Client: The target is cytosolic iron-sulfur assembly component 2A: MQRVSGLLSWTLSRVLWLSGLSEPGAARQPRIMEEKALEVYDLIRTIRDPEKPNTLEELEVVSESCVEVQEINEEEYLVIIRFTPTVPHCSLATLIGLCLRVKLQRCLPFKHKLEIYISEGTHSTEEDINKQINDKERVAAAMENPNLREIVEQCVLEPD

The starting design is a 63-residue minibinder: GLRELFKKIVKKNLPKFKKELPKIKKYEPNADEYYEKAKKAVEEDDEDGYVEAGVFILFYLPQ

Where do they meet?

Consultant: On a mostly helical target surface. Binder helix 3 runs from target His89 past Leu95 toward Arg138, while helix 1 reaches target Pro50 and Ile151. All structures and outcomes here are computed predictions, not measurements.

Client: Take binder Tyr27 to Asp and Asp48 to Gly. Tyr27, ending helix 1, has a backbone hydrogen bond to target Lys131; Asp48, in helix 3, touches target His89. Does this mutant bind less well than the start?

Consultant: Yes, far less well, by prediction. Neither replacement keeps a steady contact, and glycine may also loosen the helix.

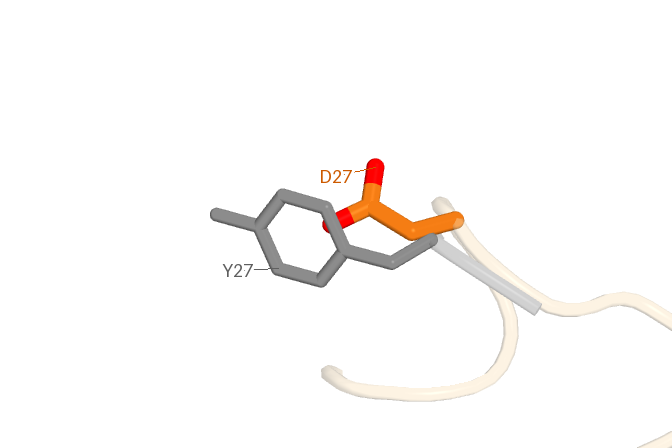
Tyr27 to Asp, with the old binder laid onto the new pose: old side chain gray, new orange, and target residues, otherwise blue, too distant to draw. Only one of the repeated predictions is pictured each time, with dashes for its possible hydrogen bonds; only those that persist from model to model count as bonds in the text.

Client: In helix 3, Val51 touches target Leu92, Phe59 lies among target Leu98, Val139 and Ala142, and Tyr60 meets target Gln132 and Arg138. True or false: Val51 to Gln, Phe59 to Asn and Tyr60 to Glu together change binding very little.

Consultant: False; predicted binding deteriorates sharply. The binder cannot be placed reliably, probably because polar groups suit this largely hydrophobic patch poorly.

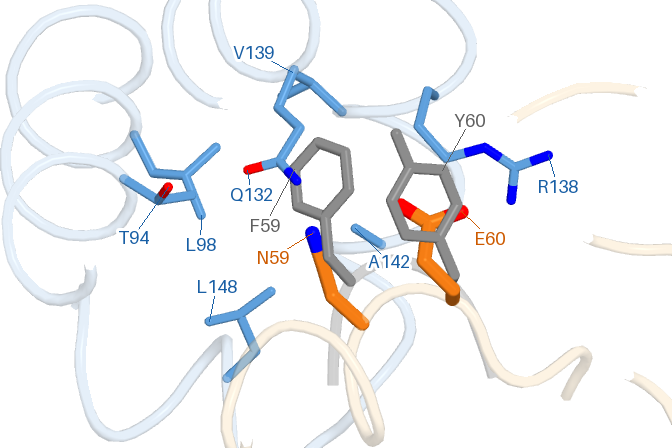
Phe59 to Asn and Tyr60 to Glu, laid onto the earlier pose beside target Leu98, Arg138 and Val139.

Client: Binder Val55 rests against target Ser91, Thr94 and Leu95. After Val55 to Leu, Asp48 to Leu and Phe59 to Thr, is binding more or less avid?

Consultant: Much less avid, the prediction suggests, again without a trustworthy pose. Both unplaced mutants lack the Phe59 ring, which makes its loss a suspect, though neither isolates it.

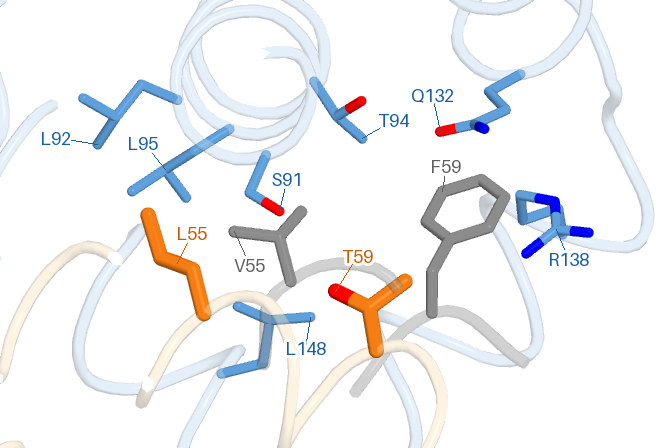
Phe59 to Thr and Val55 to Leu, with target Thr94, Leu95 and Arg138.

Client: Binder Glu28, in a loop, forms a salt bridge with target Lys131 but sits near negatively charged target Asp128. What would you expect from Glu28 to Tyr?

Consultant: Expect weaker binding. Tyrosine hydrogen-bonds to Asp128 and leans on Lys131, apparently too little to replace the charge pair.

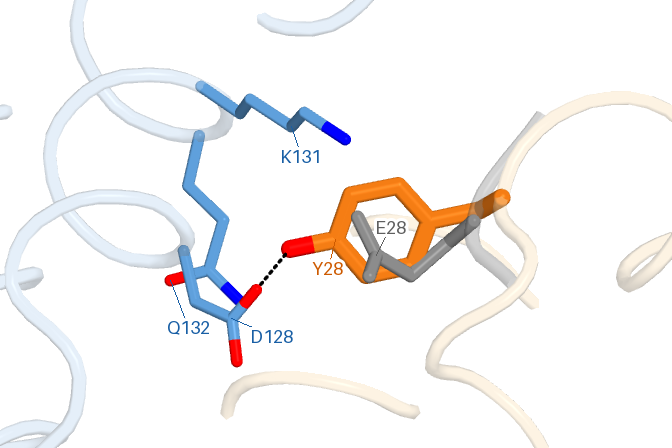
Glu28 to Tyr, with target Asp128 and Lys131.

Client: In helix 1, Leu2 touches target Pro50 and, like Leu5, target Ile151. Do Leu2 to Lys, Leu5 to Phe and Phe59 to Trp enhance binding?

Consultant: No, they reduce predicted binding. Lysine bonds to the target backbone, phenylalanine adds target Asn147, and tryptophan keeps the old ring's partners. But binder Phe6 leaves target Leu95 and the Glu28 salt bridge disappears, so the larger side chains may disturb the fit.

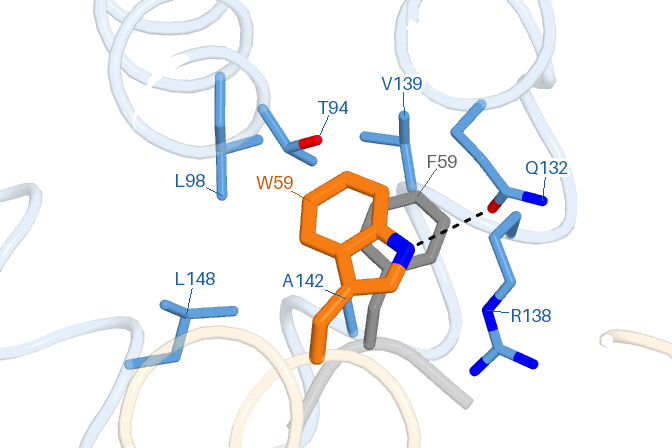
Phe59 to Trp, with target Leu98, Gln132 and Arg138.

Client: Tell me whether Leu5 to Arg alone, beside target Ile151, gains or loses affinity.

Consultant: It gains predicted affinity. Arginine keeps the Ile151 contact and forms a salt bridge with target Glu150; its long stem and charged tip seem to suit both neighbors. This becomes the best design so far, and the base for further mutations.

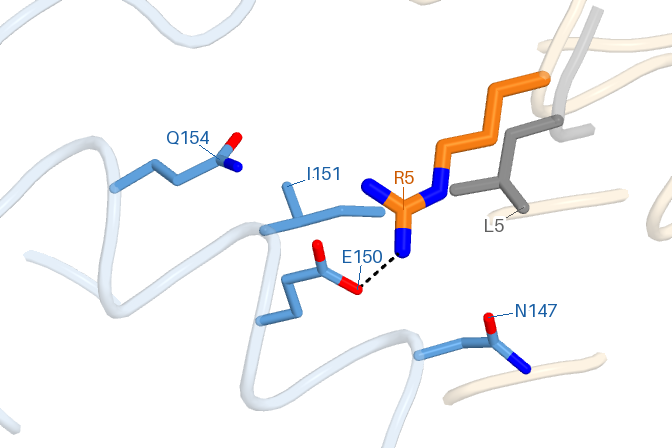
Leu5 to Arg, with target Glu150 and Ile151.

Client: Binder Phe6 touches target Leu95 and Ile151, and Tyr27 now rests on target Arg138. With Phe6 to Leu and Tyr27 to Glu, does the mutant bind less well?

Consultant: No, it is predicted to bind better, and both mutations stay. Leu6 has no steady contact, while Glu27 forms a salt bridge with Arg138 despite nearby target Asp135. That pairing may help, but neither mutation is isolated.

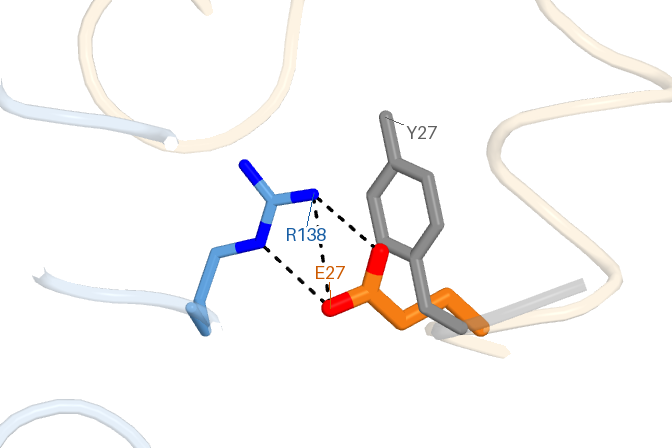
Tyr27 to Glu, with target Arg138.

Client: Binder Leu2 now touches target Pro50, Glu51, Leu95 and Ile151; Val51 still meets target Leu92. True or false: Leu2 to Ala with Val51 to Ala changes little.

Consultant: False; modelled binding deteriorates. Ala2 makes backbone hydrogen bonds but misses Leu95 and Ile151, and Ala51 only grazes Leu92. Alanine seems too short for these hydrophobic partners.

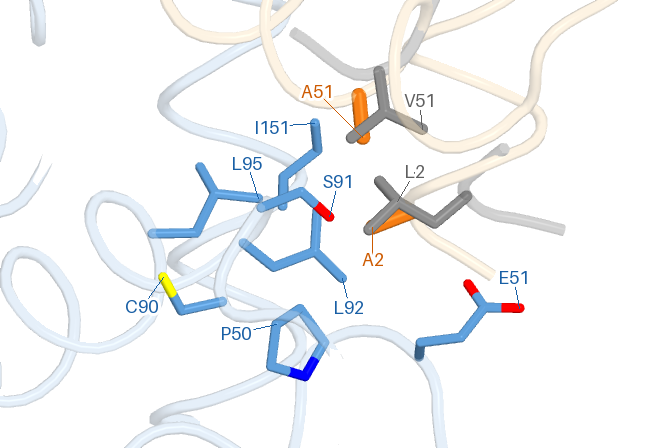
Leu2 to Ala and Val51 to Ala, with target Pro50, Leu92 and Leu95.

Client: Binder Arg3 pairs with target Glu51, Asn30 in helix 2 brushes target Asp128, and Leu58 in helix 3 contacts target Asn145, Asn147 and Leu148. After Arg3 to Leu, Asn30 to Ile and Leu58 to Ser, is binding more or less avid?

Consultant: Far less avid, as computed. Leu3 and Ile30 have no stable partners, and Ser58 keeps only Leu148. Losing both a salt bridge and packing is the likely cost.

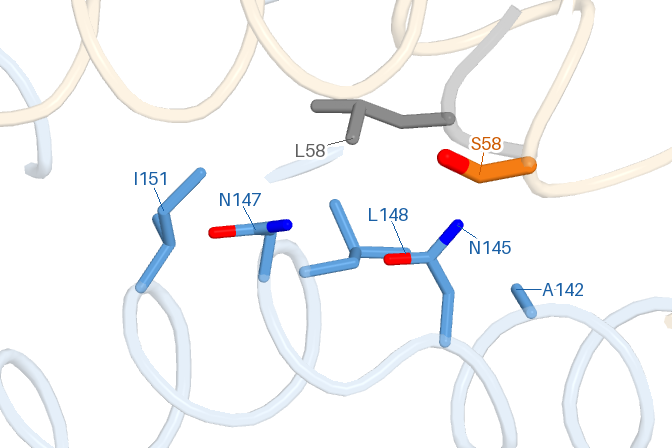
Leu58 to Ser, with target Asn145, Asn147 and Leu148.

Client: Binder Glu27 and Tyr60 both contact target Arg138. What would you expect from Glu27 to Tyr with Tyr60 to Phe?

Consultant: Expect roughly unchanged binding. Both rings lie against Arg138, and Phe60 also meets target Gln132, so packing may offset the lost salt bridge. Neither mutation is kept.

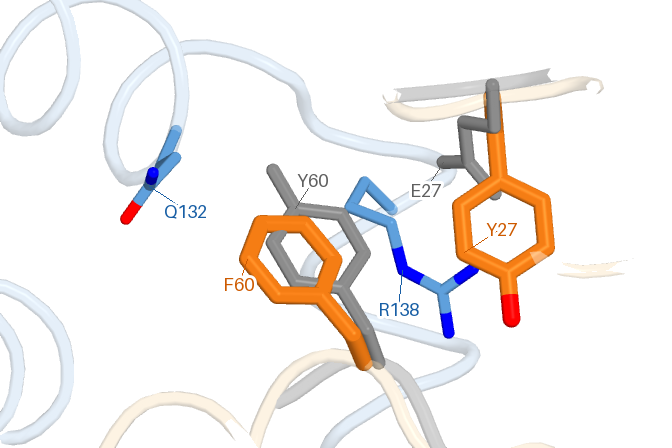
Tyr60 to Phe and Glu27 to Tyr, with target Gln132 and Arg138.

Client: Do Arg5 to Ile, Glu27 to Tyr and Val51 to Leu enhance binding? The old residues meet target Glu150, Arg138 and Leu92, respectively.

Consultant: No, they reduce modelled binding. Ile5 and Tyr27 still touch the target but cannot form salt bridges, and Leu51 trades Leu92 for target His89 and Ser91. Any of these changes could contribute.

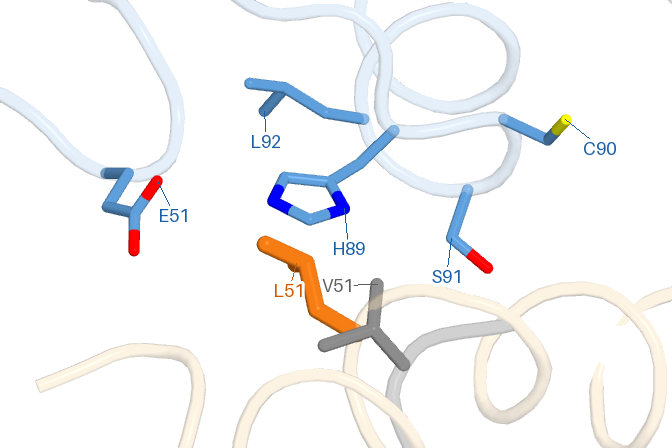
Val51 to Leu, with target His89, Ser91 and Leu92.

Client: Ile9 in helix 1 grazes target Asn147; Ala38 in helix 2 and Phe56 in helix 3 lack steady target contacts. Tell me whether Ile9 to Leu, Ala38 to Gly and Phe56 to Gln gain or lose affinity.

Consultant: They gain predicted affinity, and all are carried forward. Gln56 hydrogen-bonds to target Ser91, Thr94 and Gln132, Leu9 settles against Asn147, and Gly38 stays out of contact. Binder Glu52 also gains hydrogen bonds around target His89. This polar network plausibly helps, though the credit cannot be divided.

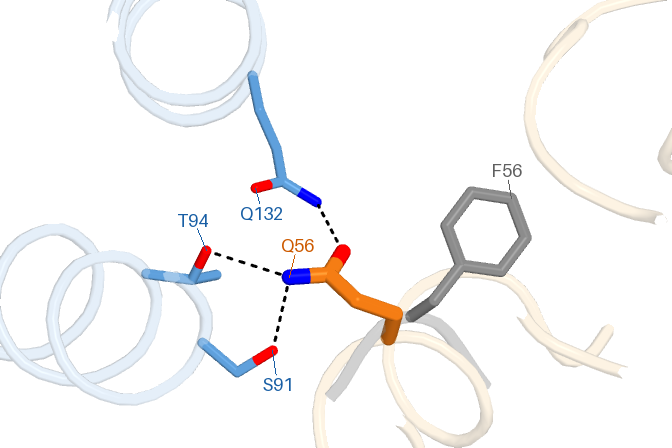
Phe56 to Gln, with target Ser91, Thr94 and Gln132.

Client: Binder Asp48 now both touches and hydrogen-bonds to target His89. Does the Asp48 to Tyr mutant bind less well than the best design so far?

Consultant: No, about as well, by prediction. Tyrosine loses the hydrogen bond, but its ring against His89 may compensate. Asp48 stays.

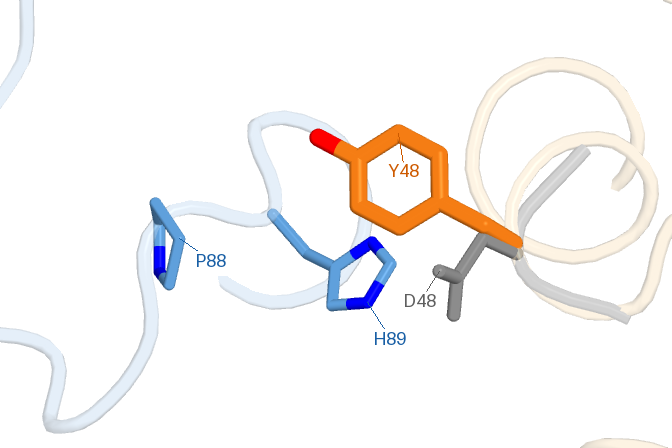
Asp48 to Tyr, with target Pro88 and His89.

Client: Binder Leu58 lies against target Asn147, with a backbone hydrogen bond to target Asn145. True or false: Leu58 to Val changes binding very little.

Consultant: False; computed binding deteriorates. Valine touches target Asn145 and Leu148 but loses the hydrogen bond and Asn147. Being shorter and branched near the backbone, it probably fits this helical position less well.

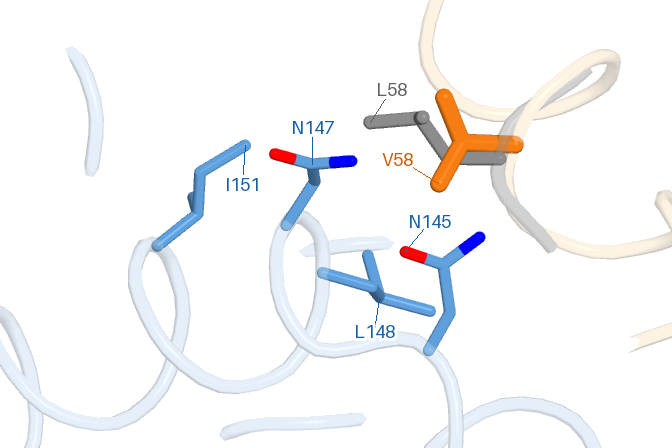
Leu58 to Val, with target Asn145, Asn147 and Leu148.

Client: Binder Glu27 pairs with target Arg138, Gly54 in helix 3 has no steady partner, and Gln56 bonds to target Ser91, Thr94 and Gln132. After Glu27 to Tyr, Gly54 to Ala and Gln56 to Phe, is binding more or less avid?

Consultant: Less avid, the prediction suggests. Tyr27 rests on Arg138, Ala54 adds no contact, and Phe56 merely touches Gln132. Glutamine's lost hydrogen bonds are a plausible cause.

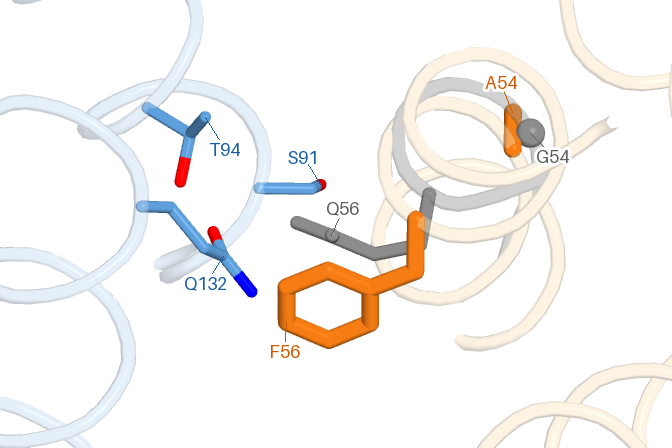
Gln56 to Phe and Gly54 to Ala, with target Ser91, Thr94 and Gln132.

Client: What would you expect from Gln56 to Ser at that same patch, together with Asp48 to Ser beside target His89?

Consultant: Expect weaker binding. Ser48 loses His89, Ser56 only skims target Ser91 and Gln132, and binder Glu52 sheds hydrogen bonds. Serine is polar but probably lacks the reach.

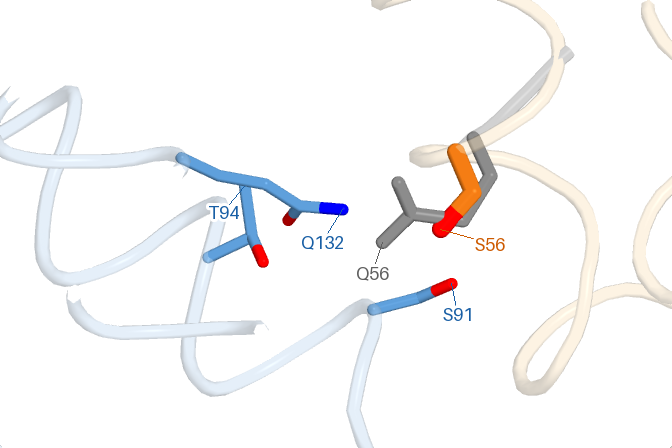
Gln56 to Ser, with target Ser91, Thr94 and Gln132.

Client: The binder's terminal Gln63 touches target Glu144 and Asn145, near where Leu58 meets target Asn147. Do Leu58 to Tyr and Gln63 to Asn enhance binding?

Consultant: No, they greatly reduce predicted binding. Tyr58 keeps leucine's contacts, Asn63 bonds to the Glu144 backbone, and binder Phe59 loses target Leu148. These modest shifts do not explain so large a drop.

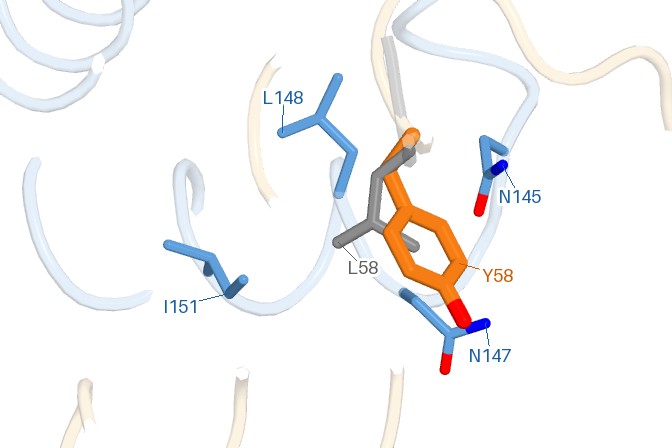
Leu58 to Tyr, with target Asn145, Asn147 and Leu148.

Client: Binder Leu2 spans target Pro50, Glu51, Leu95 and Ile151, while Asn30 and loop residue Leu61 just brush target Asp128 and Asn145, respectively. Tell me whether Leu2 to Phe, Asn30 to Gly and Leu61 to Glu gain or lose affinity.

Consultant: They lose predicted affinity. Phe2 exchanges Ile151 for target Leu92, Gly30 and Glu61 add no contacts, and binder Glu52 lets go of target His89 and Cys90. The ring may shift the fit, or glycine may loosen helix 2.

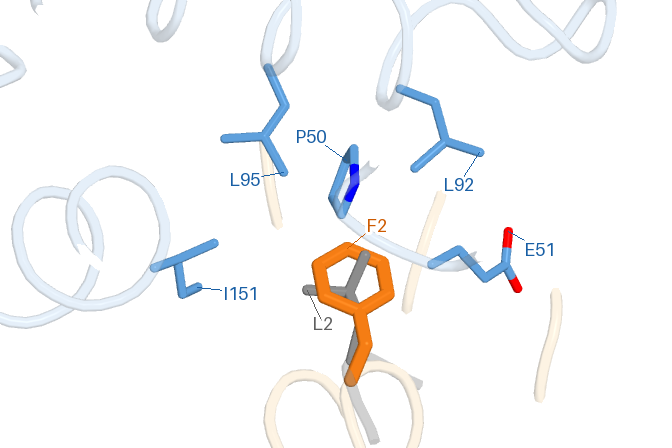
Leu2 to Phe, with target Pro50, Leu92 and Ile151.

Client: Which design is best overall?

Consultant: The one carrying Leu5 to Arg, Phe6 to Leu, Ile9 to Leu, Tyr27 to Glu, Ala38 to Gly and Phe56 to Gln, predicted to bind far better than the start: GLRERLKKLVKKNLPKFKKELPKIKKEEPNADEYYEKGKKAVEEDDEDGYVEAGVQILFYLPQ

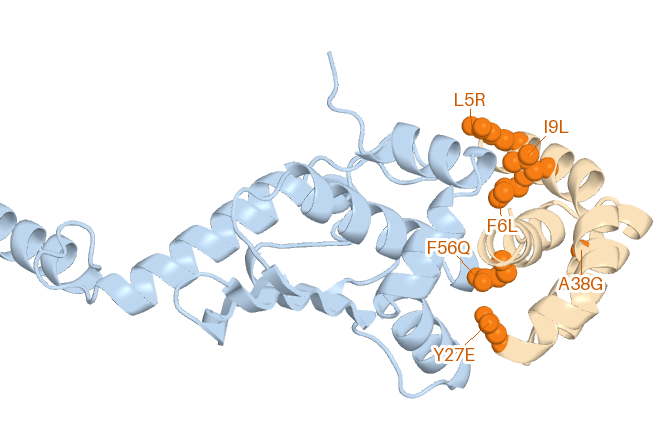
The final complex, target pale blue and binder pale orange, with side chains that differ from the start as orange spheres.

Client: What does this target want from a binder?

Consultant: The predictions favor a hydrophobic face on helix 3: Val51 against target Leu92, Val55 against target Leu95, Leu58 beside target Asn147, and Phe59 among target Leu98, Val139 and Ala142. Helix 1 extends it with Leu2 and Leu9.

Around that face, they favor polar side chains with reach: Gln56 for target Ser91, Thr94 and Gln132, and Glu52 for target His89. Arg3 and Glu27 complement target Glu51 and Arg138. Arg5, near target Glu150 and Ile151, gives the only gain traced to a single mutation, although its salt bridge is absent from the final model.

Tyrosine is tolerated at binder position 48, and at 27 when paired with Phe60. The predictions argue against valine at 58 and tyrosine at 28. Less certainly, since those mutations come in groups, they also argue against small or polar residues at 59, alanine at 2 and 51, and serine or phenylalanine at 56.